The target is ribosome-binding factor A from Chloroflexota, a bacterial protein that helps the small ribosomal subunit mature. The sequence used may cover only one domain.

Target sequence: MSKIRQERTAEQIQFILSELFLREVSDPRLIGITVTQVLIDRELQHANIYVNALGDEEREEEVMAGLASATGFLRGQIAQRLDLRSAPVVRFHWDPRLRYAEEVNDLLDSLEIPPATDDAPPADVVDAAGE

The binder is an antibody Fv with a heavy chain (HC) and a light chain (LC). Numbering runs sequentially along each chain, and binder residues always carry an HC or LC label.

Starting binder: VH: QVQLQQSDAELVKPGASVKISCKASGYDFTNNLMHWVKQKPEQGLEWIGYIEFSNGNTKYNEKFKGKATLTADKSSSTAYMQLNSLTSEDSAVYFCKMEGPDYWGQGTTLTVSS VL: DIVMTQSQKFMSTSLGNRVSVTCKASQNIISPLAWFQQKPGQSPKTLIYSAKYRQSGVPDRFTGSGSGTDFTLTINNVQSEDLAEYFCQQDFSDPYTFGGGTKLEIK

In silico complex, binder last:
Amino acid sequence: MSKIRQERTAEQIQFILSELFLREVSDPRLIGITVTQVLIDRELQHANIYVNALGDEEREEEVMAGLASATGFLRGQIAQRLDLRSAPVVRFHWDPRLRYAEEVNDLLDSLEIPPATDDAPPADVVDAAGE
Amino acid sequence: QVQLQQSDAELVKPGASVKISCKASGYDFTNNLMHWVKQKPEQGLEWIGYIEFSNGNTKYNEKFKGKATLTADKSSSTAYMQLNSLTSEDSAVYFCKMEGPDYWGQGTTLTVSS
Amino acid sequence: DIVMTQSQKFMSTSLGNRVSVTCKASQNIISPLAWFQQKPGQSPKTLIYSAKYRQSGVPDRFTGSGSGTDFTLTINNVQSEDLAEYFCQQDFSDPYTFGGGTKLEIK
């Protein structure tokens, strides 16, 4: 159950960030980047966001510096668009081959996690209705 | 540029409380996290917690729950850390640190003297 | 809690040499690891974020490498101003823990 909510939230964040990078971000270091995956922990406290500049792999350092500078703005947009009181802590990763995300998922599943408090999902009915 | 200016050094008695400030300038910090870090010469660095300016949301290292209380005033871009029930173990240098982008305050020395 | 271990507490080197400061995580943290420099009497300064990316204004003789559990800060062409203590910190999972530090002496 909590894994389904993790995946839905990650998909929402990926959509939001993709829209932001396409339409709203003006930092030239972030032009033409792709969000390849978003992974979030069970408590929805840490979001691992994977990016690439497809066709321009040599931009890694400039993209990562731009993302570091934009962290506050991006967190604010995530919180606003998901109607959250606060966004998760974000950590950006360069995705060299679009396969790195599976390794992160395995690691996140292995961490000790405090009990969820504010969004323990109700039964599957709520998620089915949310579509 | 971004600057984090912390309040002056404090000398206090055991059992008292102290409130350390960290004023941020040169950037819109509304959605940034402000972290607090404790440093003792022989024990290294410890993460205390963070606060988000926009909403006052906090996260604490379990070790510091009940010892530290983090607050912020977003209109003045100032974060605060209150330390309660002070003992000699609380004597340290305390830093604020902005996340994304990273900047460190100059540190505030706290001396708890019996 | 994730334990960060810097096994070398002290290192001594000469000007112009290359040194490597190591940091080991007690579990896989992928790459959210920062390196800090702290000169005597000063606040820490961020050198490296996410294991390998230099903070703005940091000389390119500082490089970070590694992922997973084993991380390295390499200082090429050591200068006199590199006399400092170097700390790692994981920021993958709270509490965001620090290594014990490595003091670099220059002779």
């Amino acid at each position: 159950m909590s894994k389904i909510r993790q995946e839905r939230t990650a998909e929402q964040i990926q959509f939001i960030l993709s829209e932001l990078f396409l339409r709203e971000v003006s930092d030239p270091r972030l032009i033409g980047i792709t969000v390849t995956q978003v992974l979030i922990d069970r408590e929805l406290q840490h979001a691992n966001i994977y990016v690439n500049a497809l066709g321009d792999e040599e931009r890694e350092e400039e993209v990562m510096a731009g993302l570091a500078s934009a962290t506050g703005f991006l967190r604010g947009q995530i919180a606003q668009r998901l109607d959250l009181r606060s966004a998760p802590v974000v950590r950006f990763h360069w995705d060299p081959r679009l396969r790195y995300a599976e390794e992160v998922n395995d690691l996140l599943d292995s961490l000790e996690i405090p009990p969820a408090t504010d969004d323990a999902p109700p039964a599957d009915v709520v998620d089915a209705a949310g579509e | 540029q971004v600057q984090l200016q912390q309040s002056d050094a404090e000398l206090v008695k055991p059992g008292a409380s102290v409130k350390i400030s960290c004023k941020a300038s040169g950037y819109d910090f509304t959605n940034n996290l402000m972290h607090w870090v404790k440093q003792k010469p022989e024990q290294g660095l410890e993460w205390i917690g963070y606060i988000e300016f926009s909403n006052g949301n906090t996260k604490y290292n379990e070790k510091f729950k009940g010892k530290a209380t983090l607050t912020a005033d977003k209109s003045s871009s100032t974060a605060y850390m209150q330390l309660n029930s002070l003992t000699s173990e609380d004597s340290a240098v305390y830093f604020c640190k902005m996340e994304g982008p990273d900047y460190w305050g100059q540190g505030t020395t706290l001396t708890v003297s019996s | 809690d994730i334990v960060m271990t810097q096994s070398q507490k002290f290192m001594s080197t000469s000007l112009g040499n290359r040194v490597s400061v190591t940091c080991k995580a007690s579990q896989n943290i992928i790459s959210p690891l920062a390196w800090f420099q702290q000169k005597p009497g000063q606040s820490p300064k961020t050198l490296i974020y996410s294991a390998k990316y230099r903070q703005s204004g940091v000389p390119d003789r500082f490089t970070g490498s590694g992922s997973g559990t084993d991380f390295t800060l390499t200082i090429n062409n050591v200068q006199s101003e590199d006399l400092a203590e170097y700390f790692c910190q994981q920021d993958f999972s709270d509490p965001y823990t620090f290594g014990g530090g490595t003091k670099l002496e220059i002779k």

The site spans a helical stretch from target E60 to G76, strands bearing H46, N48, V89, R91 and H93, and loop residues including R85 and S86. All structures and binding effects here are predicted by computation, not measured in a laboratory. Each trial modifies the current lead, initially the starting binder, and only a variant that comes out ahead replaces it.

## Trial 1: HC 52

HC E52, in CDR-H2, forms a salt bridge with target R75 and a hydrogen bond with S86. What happens with E to W at position 52?

Prediction: The variant comes out far behind, and the model cannot place it reliably on the target. Tryptophan removes the negative charge paired with R75 and adds a bulky ring, either of which could explain the loss.

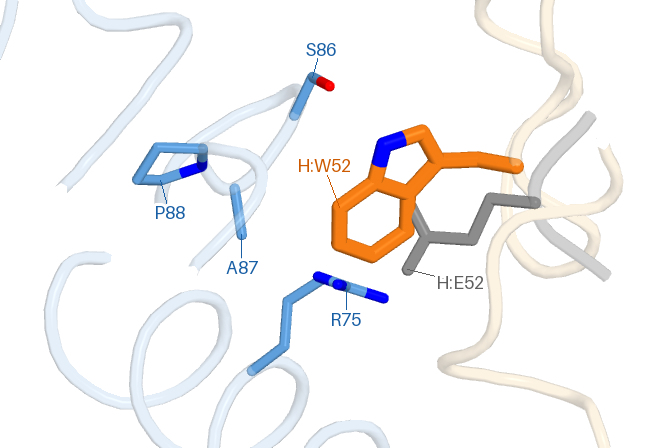
E to W at HC 52 beside target R75, S86, A87 and P88, with the old side chain gray, the new one orange and target residues blue. The close-ups each come from a single predicted structure, whose polar contacts are dashed; the description keeps to bonds found in a majority of the models.

## Trial 2: HC 33 and LC 49

HC L33 rests against target R75, while framework residue LC Y49 contacts A68 and hydrogen-bonds to the A65 backbone. What follows from L to S at HC position 33 together with Y to K at LC position 49?

Prediction: The pair is expected to hurt badly, leaving no dependable binding arrangement. Both mutations give up hydrophobic surface, a plausible cause, but their effects cannot be separated.

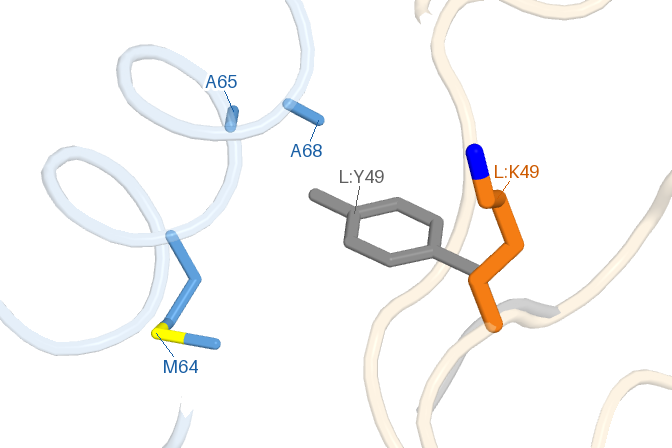
Y to K at LC 49, overlaid on the earlier design's pose, with target M64, A65 and A68.

## Trial 3: LC 96

LC Y96, in CDR-L3, both lies against target H46 and hydrogen-bonds to it. How does Y to Q at position 96 fare?

Prediction: It falls far behind, and its placement on the target is uncertain. Glutamine can still form hydrogen bonds, so the ring's reach and flat surface are probably what H46 needs.

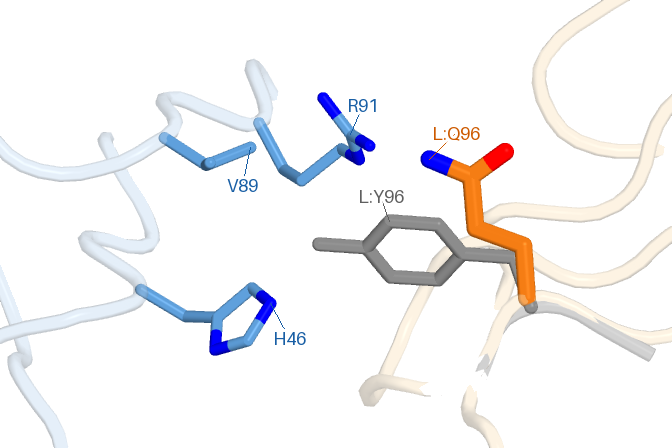
Y to Q at LC 96, overlaid on the earlier design's pose, with target H46, V89 and R91.

## Trial 4: LC 31

LC S31, in CDR-L1, hydrogen-bonds to target H93. What does S to R at position 31 do?

Prediction: This mutation is expected to hurt severely, and no trustworthy complex emerges. Arginine may be too long for the space beside H93, and its charge may suit a strand carrying R91 poorly.

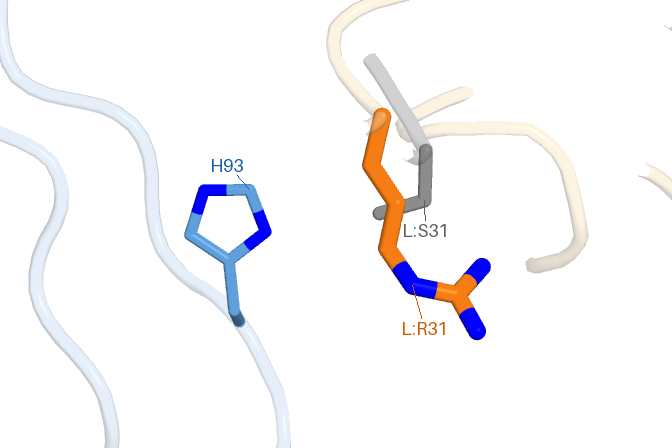
S to R at LC 31, with target H93.

## Trial 5: HC 27 and LC 92

HC Y27, in CDR-H1, hydrogen-bonds to the backbone of target S69, and LC F92, in CDR-L3, grazes H46 and N48. What comes of Y to F at HC position 27 with F to Y at LC position 92?

Prediction: The pair comes out ahead and becomes the current lead. HC F27 has no lasting target contact, and LC Y92 grazes the same residues as before. The contacts do not explain the gain, and neither mutation can be credited alone.

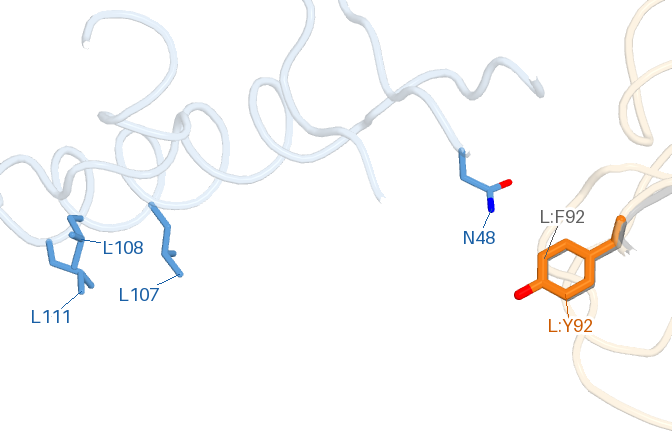
F to Y at LC 92, with target N48, L107, L108 and L111.

## Trial 6: HC 27

HC F27 makes no consistent contact with the target. What is the effect of F to R at position 27?

Prediction: Arginine is expected to help, and it joins the current lead. It restores the hydrogen bond to the target S69 backbone, while HC L33 picks up contact with V89. A long, flexible donor probably suits that backbone better than phenylalanine, whose ring has no donor.

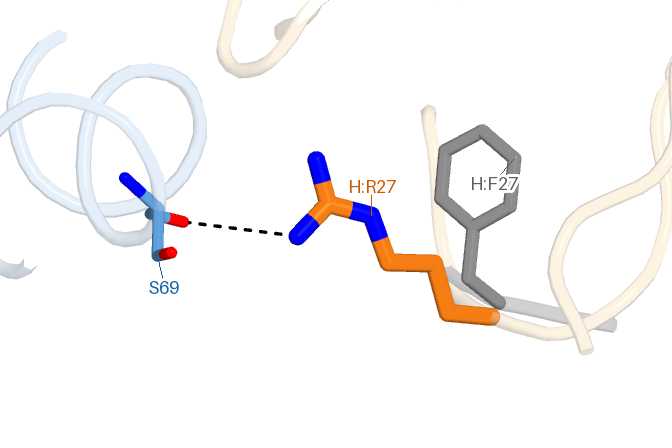
F to R at HC 27, with target S69.

## Trial 7: HC 55

HC N55, in CDR-H2, hydrogen-bonds to the backbone of target R85. Where does N to F at position 55 leave the design?

Prediction: It comes out about level, so the current lead stands. The ring lies against R85 and HC N57 takes up a bond to that backbone, but HC E52 loses its bond to S86. These gains and losses appear to cancel.

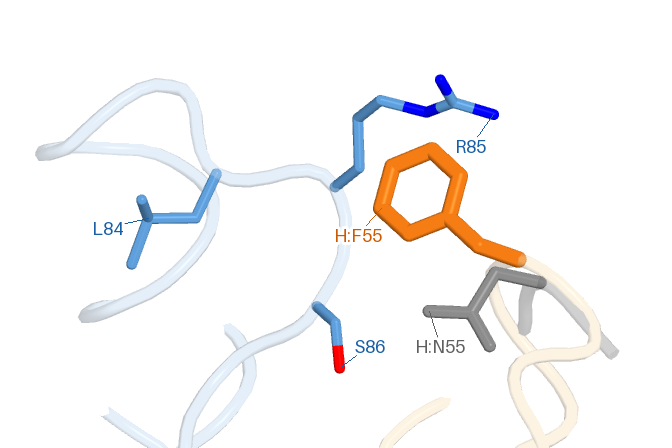
N to F at HC 55, with target L84, R85 and S86.

## Trial 8: LC 92

LC Y92 makes only light contact with target H46 and N48. What happens with Y to D at position 92?

Prediction: The variant lands far behind. Aspartate only brushes H46, and both LC I30 and LC P32 lose contact with target H93. An aromatic ring here may support the neighbouring CDR-L1 loop, a job that a short, charged side chain would do poorly.

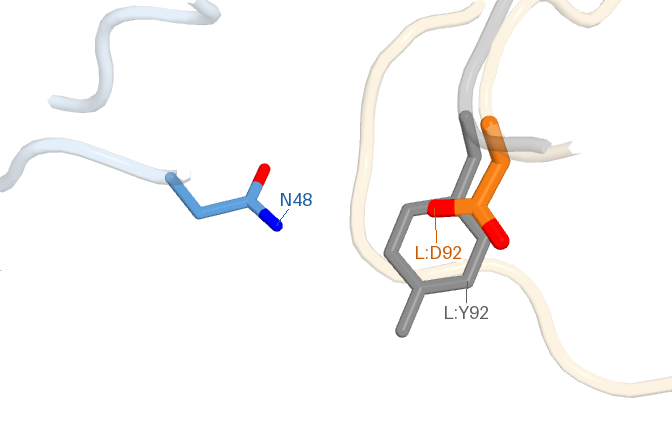
Y to D at LC 92, with target N48.

## Trial 9: HC 33

In the current lead, HC L33, in CDR-H1, sits against target V89. How does L to G at position 33 fare?

Prediction: Glycine is expected to hurt greatly, and the model finds no convincing way to dock the variant. Removing the side chain likely leaves a gap near V89 and R75 and may loosen the loop. This suggests that losing leucine also contributes in trial 2.

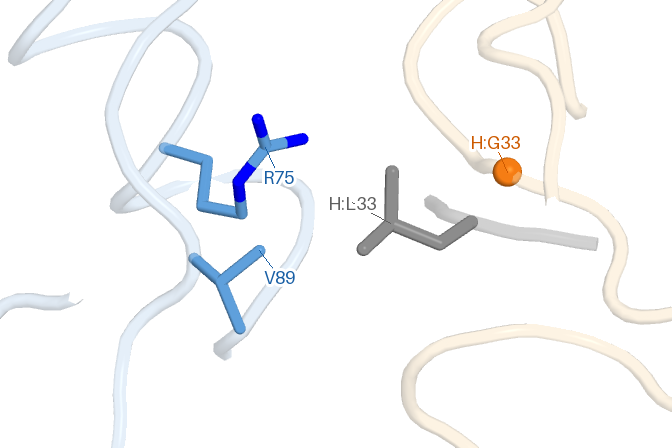
L to G at HC 33, overlaid on the earlier design's pose, with target R75 and V89.

## Trial 10: LC 32

LC P32, in CDR-L1, nestles against target R91 and H93. What does P to N at position 32 do?

Prediction: This variant comes out ahead and is the new current lead. Asparagine keeps the R91 contact and hydrogen-bonds to N48 and H93. Its compact amide seems to suit these polar strand residues, offering bonds that proline's side chain cannot make.

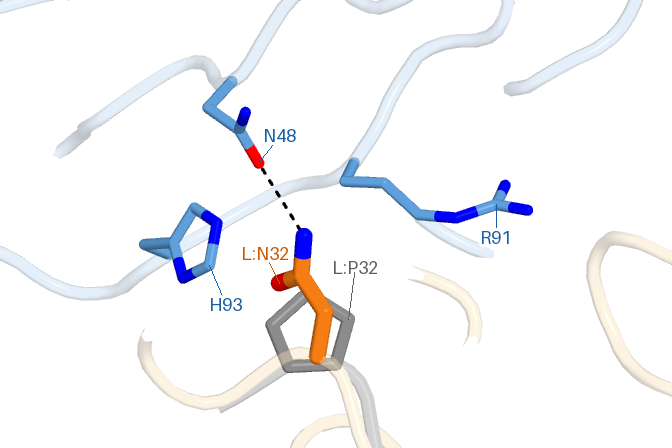
P to N at LC 32, with target N48, R91 and H93.

## Trial 11: HC 101

HC P101, in CDR-H3, fits against target A68 and S69. What follows from P to K at position 101?

Prediction: The mutation is expected to hurt. Lysine still touches S69 but loses A68. Proline's compact ring probably matches these small helix residues better, and it may also hold the short loop in shape.

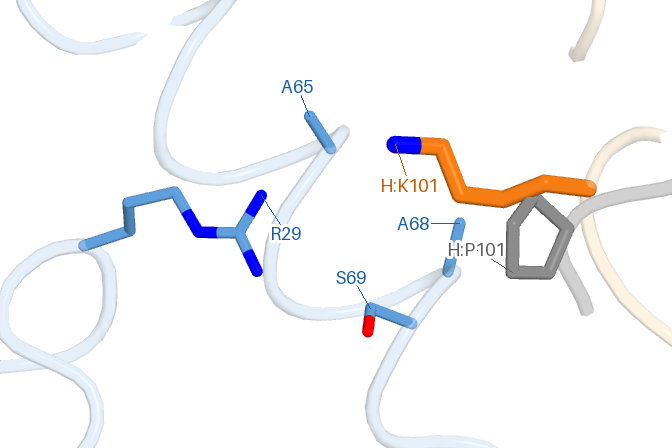
P to K at HC 101, with target R29, A65, A68 and S69.

## Trial 12: LC 53

LC Y53, in CDR-L2, covers target E60, E61 and M64 and hydrogen-bonds to E60. What is the effect of Y to V at position 53?

Prediction: Little change is expected, and the current lead keeps its tyrosine. Valine retains only M64. However, LC I30 gains contact with N48, and LC Y49 and LC S50 gain bonds to the backbones of target M64 and F92, respectively, which may compensate.

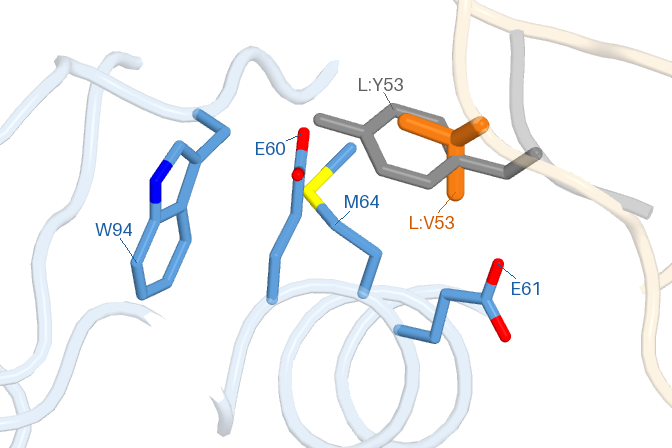
Y to V at LC 53, with target E60, E61, M64 and W94.

## Trial 13: HC 50 and LC 49

HC Y50, in CDR-H2, leans on target V89, while LC Y49 now contacts M64 and bonds to the A65 backbone. What comes of Y to H at HC position 50 with Y to P at LC position 49?

Prediction: Together they come out behind. The smaller histidine hardly reaches V89, and proline has no stable target contact. Either loss could be responsible, and proline may also strain the framework.

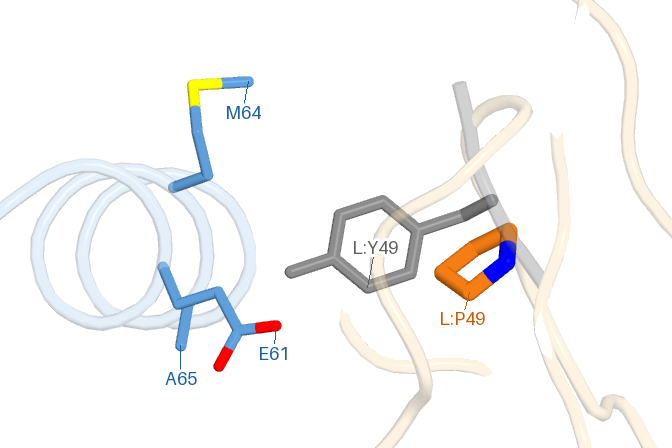
Y to P at LC 49, with target E61, M64 and A65.

## Trial 14: HC 101 and LC 53

HC P101 meets target A68 and S69, and LC Y53 spans E60, E61 and M64. How does P to I at HC position 101 fare alongside Y to H at LC position 53?

Prediction: The combination is expected to hurt. Isoleucine only skims A68 and S69. Histidine keeps E60 and M64 and hydrogen-bonds to E61, while LC I30 reaches N48 and LC S50 bonds to the target F92 backbone. Trials 11 and 12 make the lost proline the likelier cause, though neither substitution is tested alone.

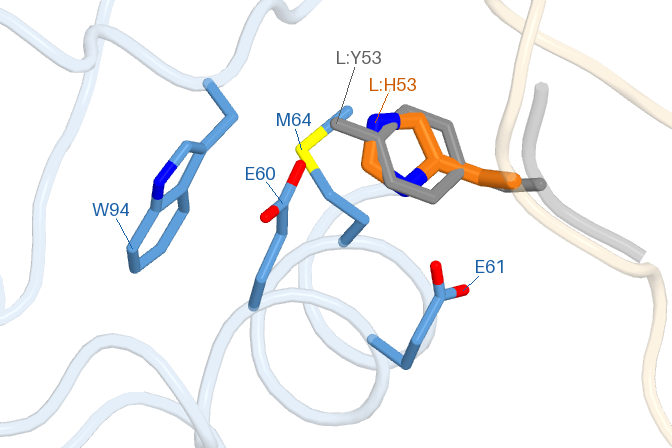
Y to H at LC 53, with target E60, E61, M64 and W94.

## Trial 15: LC 94

LC D94, in CDR-L3, has only a glancing contact with target H46. What happens with D to S at position 94?

Prediction: The variant is roughly even with the current lead and is not kept. Serine touches H46 just as lightly, suggesting that the negative charge contributes little here.

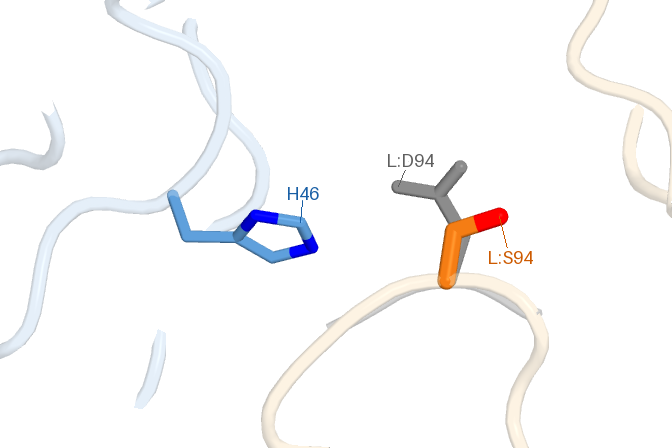
D to S at LC 94, with target H46.

## Trial 16: HC 33 and LC 91

HC L33 now lies against target R75. LC D91, in CDR-L3, meets target R91 through a salt bridge, close packing and a backbone hydrogen bond. What follows from L to G at HC position 33 with D to K at LC position 91?

Prediction: The pair comes out far behind. Lysine keeps the packing and backbone bond but loses the salt bridge. Glycine has no lasting target contact, HC N31 loses G72 and its bond to R75, and HC Y50 loses V89, although LC Y49 gains A68. The glycine mutation alone is very damaging in trial 9, so the cost of the charge reversal is unclear.

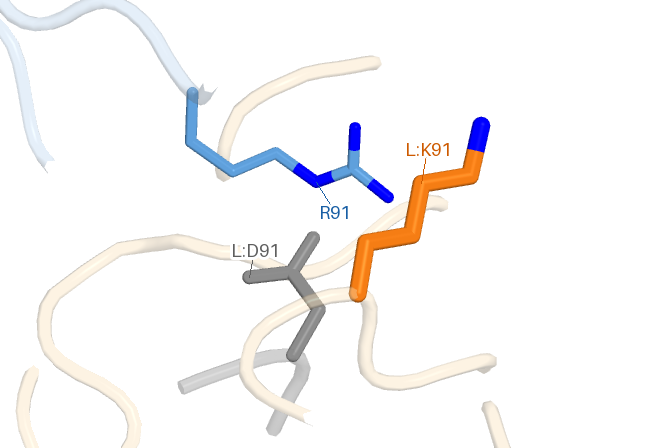
D to K at LC 91, with target R91.

## Trial 17: HC 31 and HC 100

HC N31, in CDR-H1, sits against target G72 and G76 and makes a backbone hydrogen bond with R75. HC G100, in CDR-H3, is just within reach of A68, S69 and T71. What comes of N to E at position 31 with G to R at position 100?

Prediction: These mutations are expected to hurt. Glutamate keeps G72 and G76 but loses the R75 bond. Arginine contacts A68, T71 and R91, bringing like charges together. LC D91 loses its backbone bond to R91, while HC N57 gains a bond to the R85 backbone and LC Y49 gains A68. Repulsion may outweigh the added contacts, but the mutations are not separated.

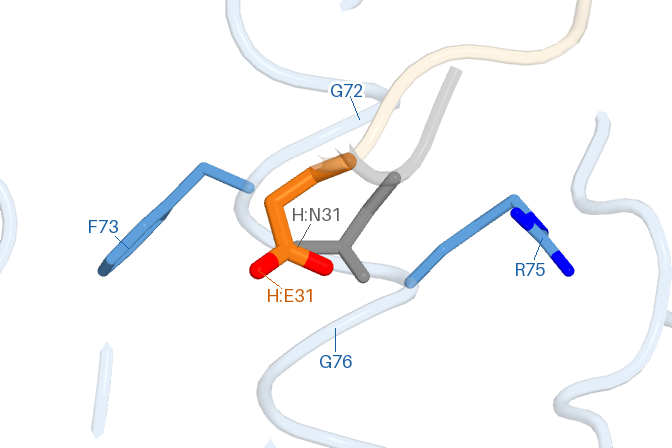
N to E at HC 31, with target G72, F73, R75 and G76.

## What the target wants

The best design is the lead from trial 10, carrying HC R27, LC N32 and LC Y92. It comes out far ahead of the starting binder in the prediction, and its interface is modelled with confidence.

Final binder: VH: QVQLQQSDAELVKPGASVKISCKASGRDFTNNLMHWVKQKPEQGLEWIGYIEFSNGNTKYNEKFKGKATLTADKSSSTAYMQLNSLTSEDSAVYFCKMEGPDYWGQGTTLTVSS VL: DIVMTQSQKFMSTSLGNRVSVTCKASQNIISNLAWFQQKPGQSPKTLIYSAKYRQSGVPDRFTGSGSGTDFTLTINNVQSEDLAEYFCQQDYSDPYTFGGGTKLEIK

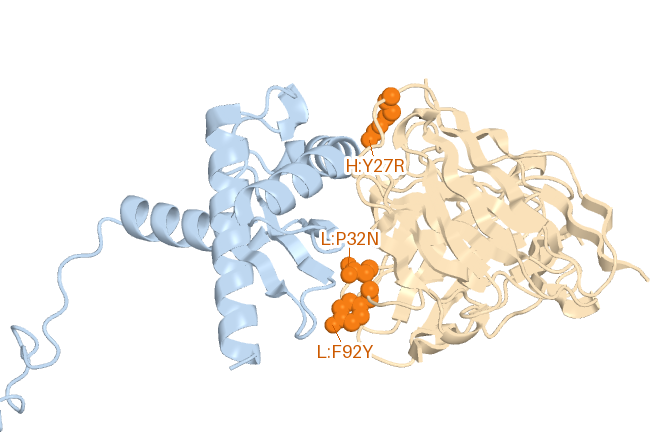
The whole final complex, with the target pale blue, the binder pale orange and side chains that differ from the start as orange spheres.

The predictions favor acidic partners for the target's arginines: HC E52 for R75, and HC E99 and LC D91 for R91. Target E60 and E61 pair with basic LC K52 and LC R54. Of these, only HC E52 is tested alone.

On the strands, they favor an amide at LC 32 for N48 and H93, tyrosine at LC 96 for H46, and an aromatic ring at LC 92. Near the helix, they favor leucine at HC 33 beside R75, proline at HC 101 against A68 and S69, and arginine over phenylalanine at HC 27. The tyrosines at HC 50 and LC 49 seem worth keeping, on evidence from paired mutations only. HC 55, LC 53 and LC 94 each tolerate the single substitution tried.

The predictions argue against bulky replacements for HC E52 or LC S31, stripping away HC L33, giving up the rings at LC 92 or LC 96 and, more tentatively, placing positive charge beside target R91.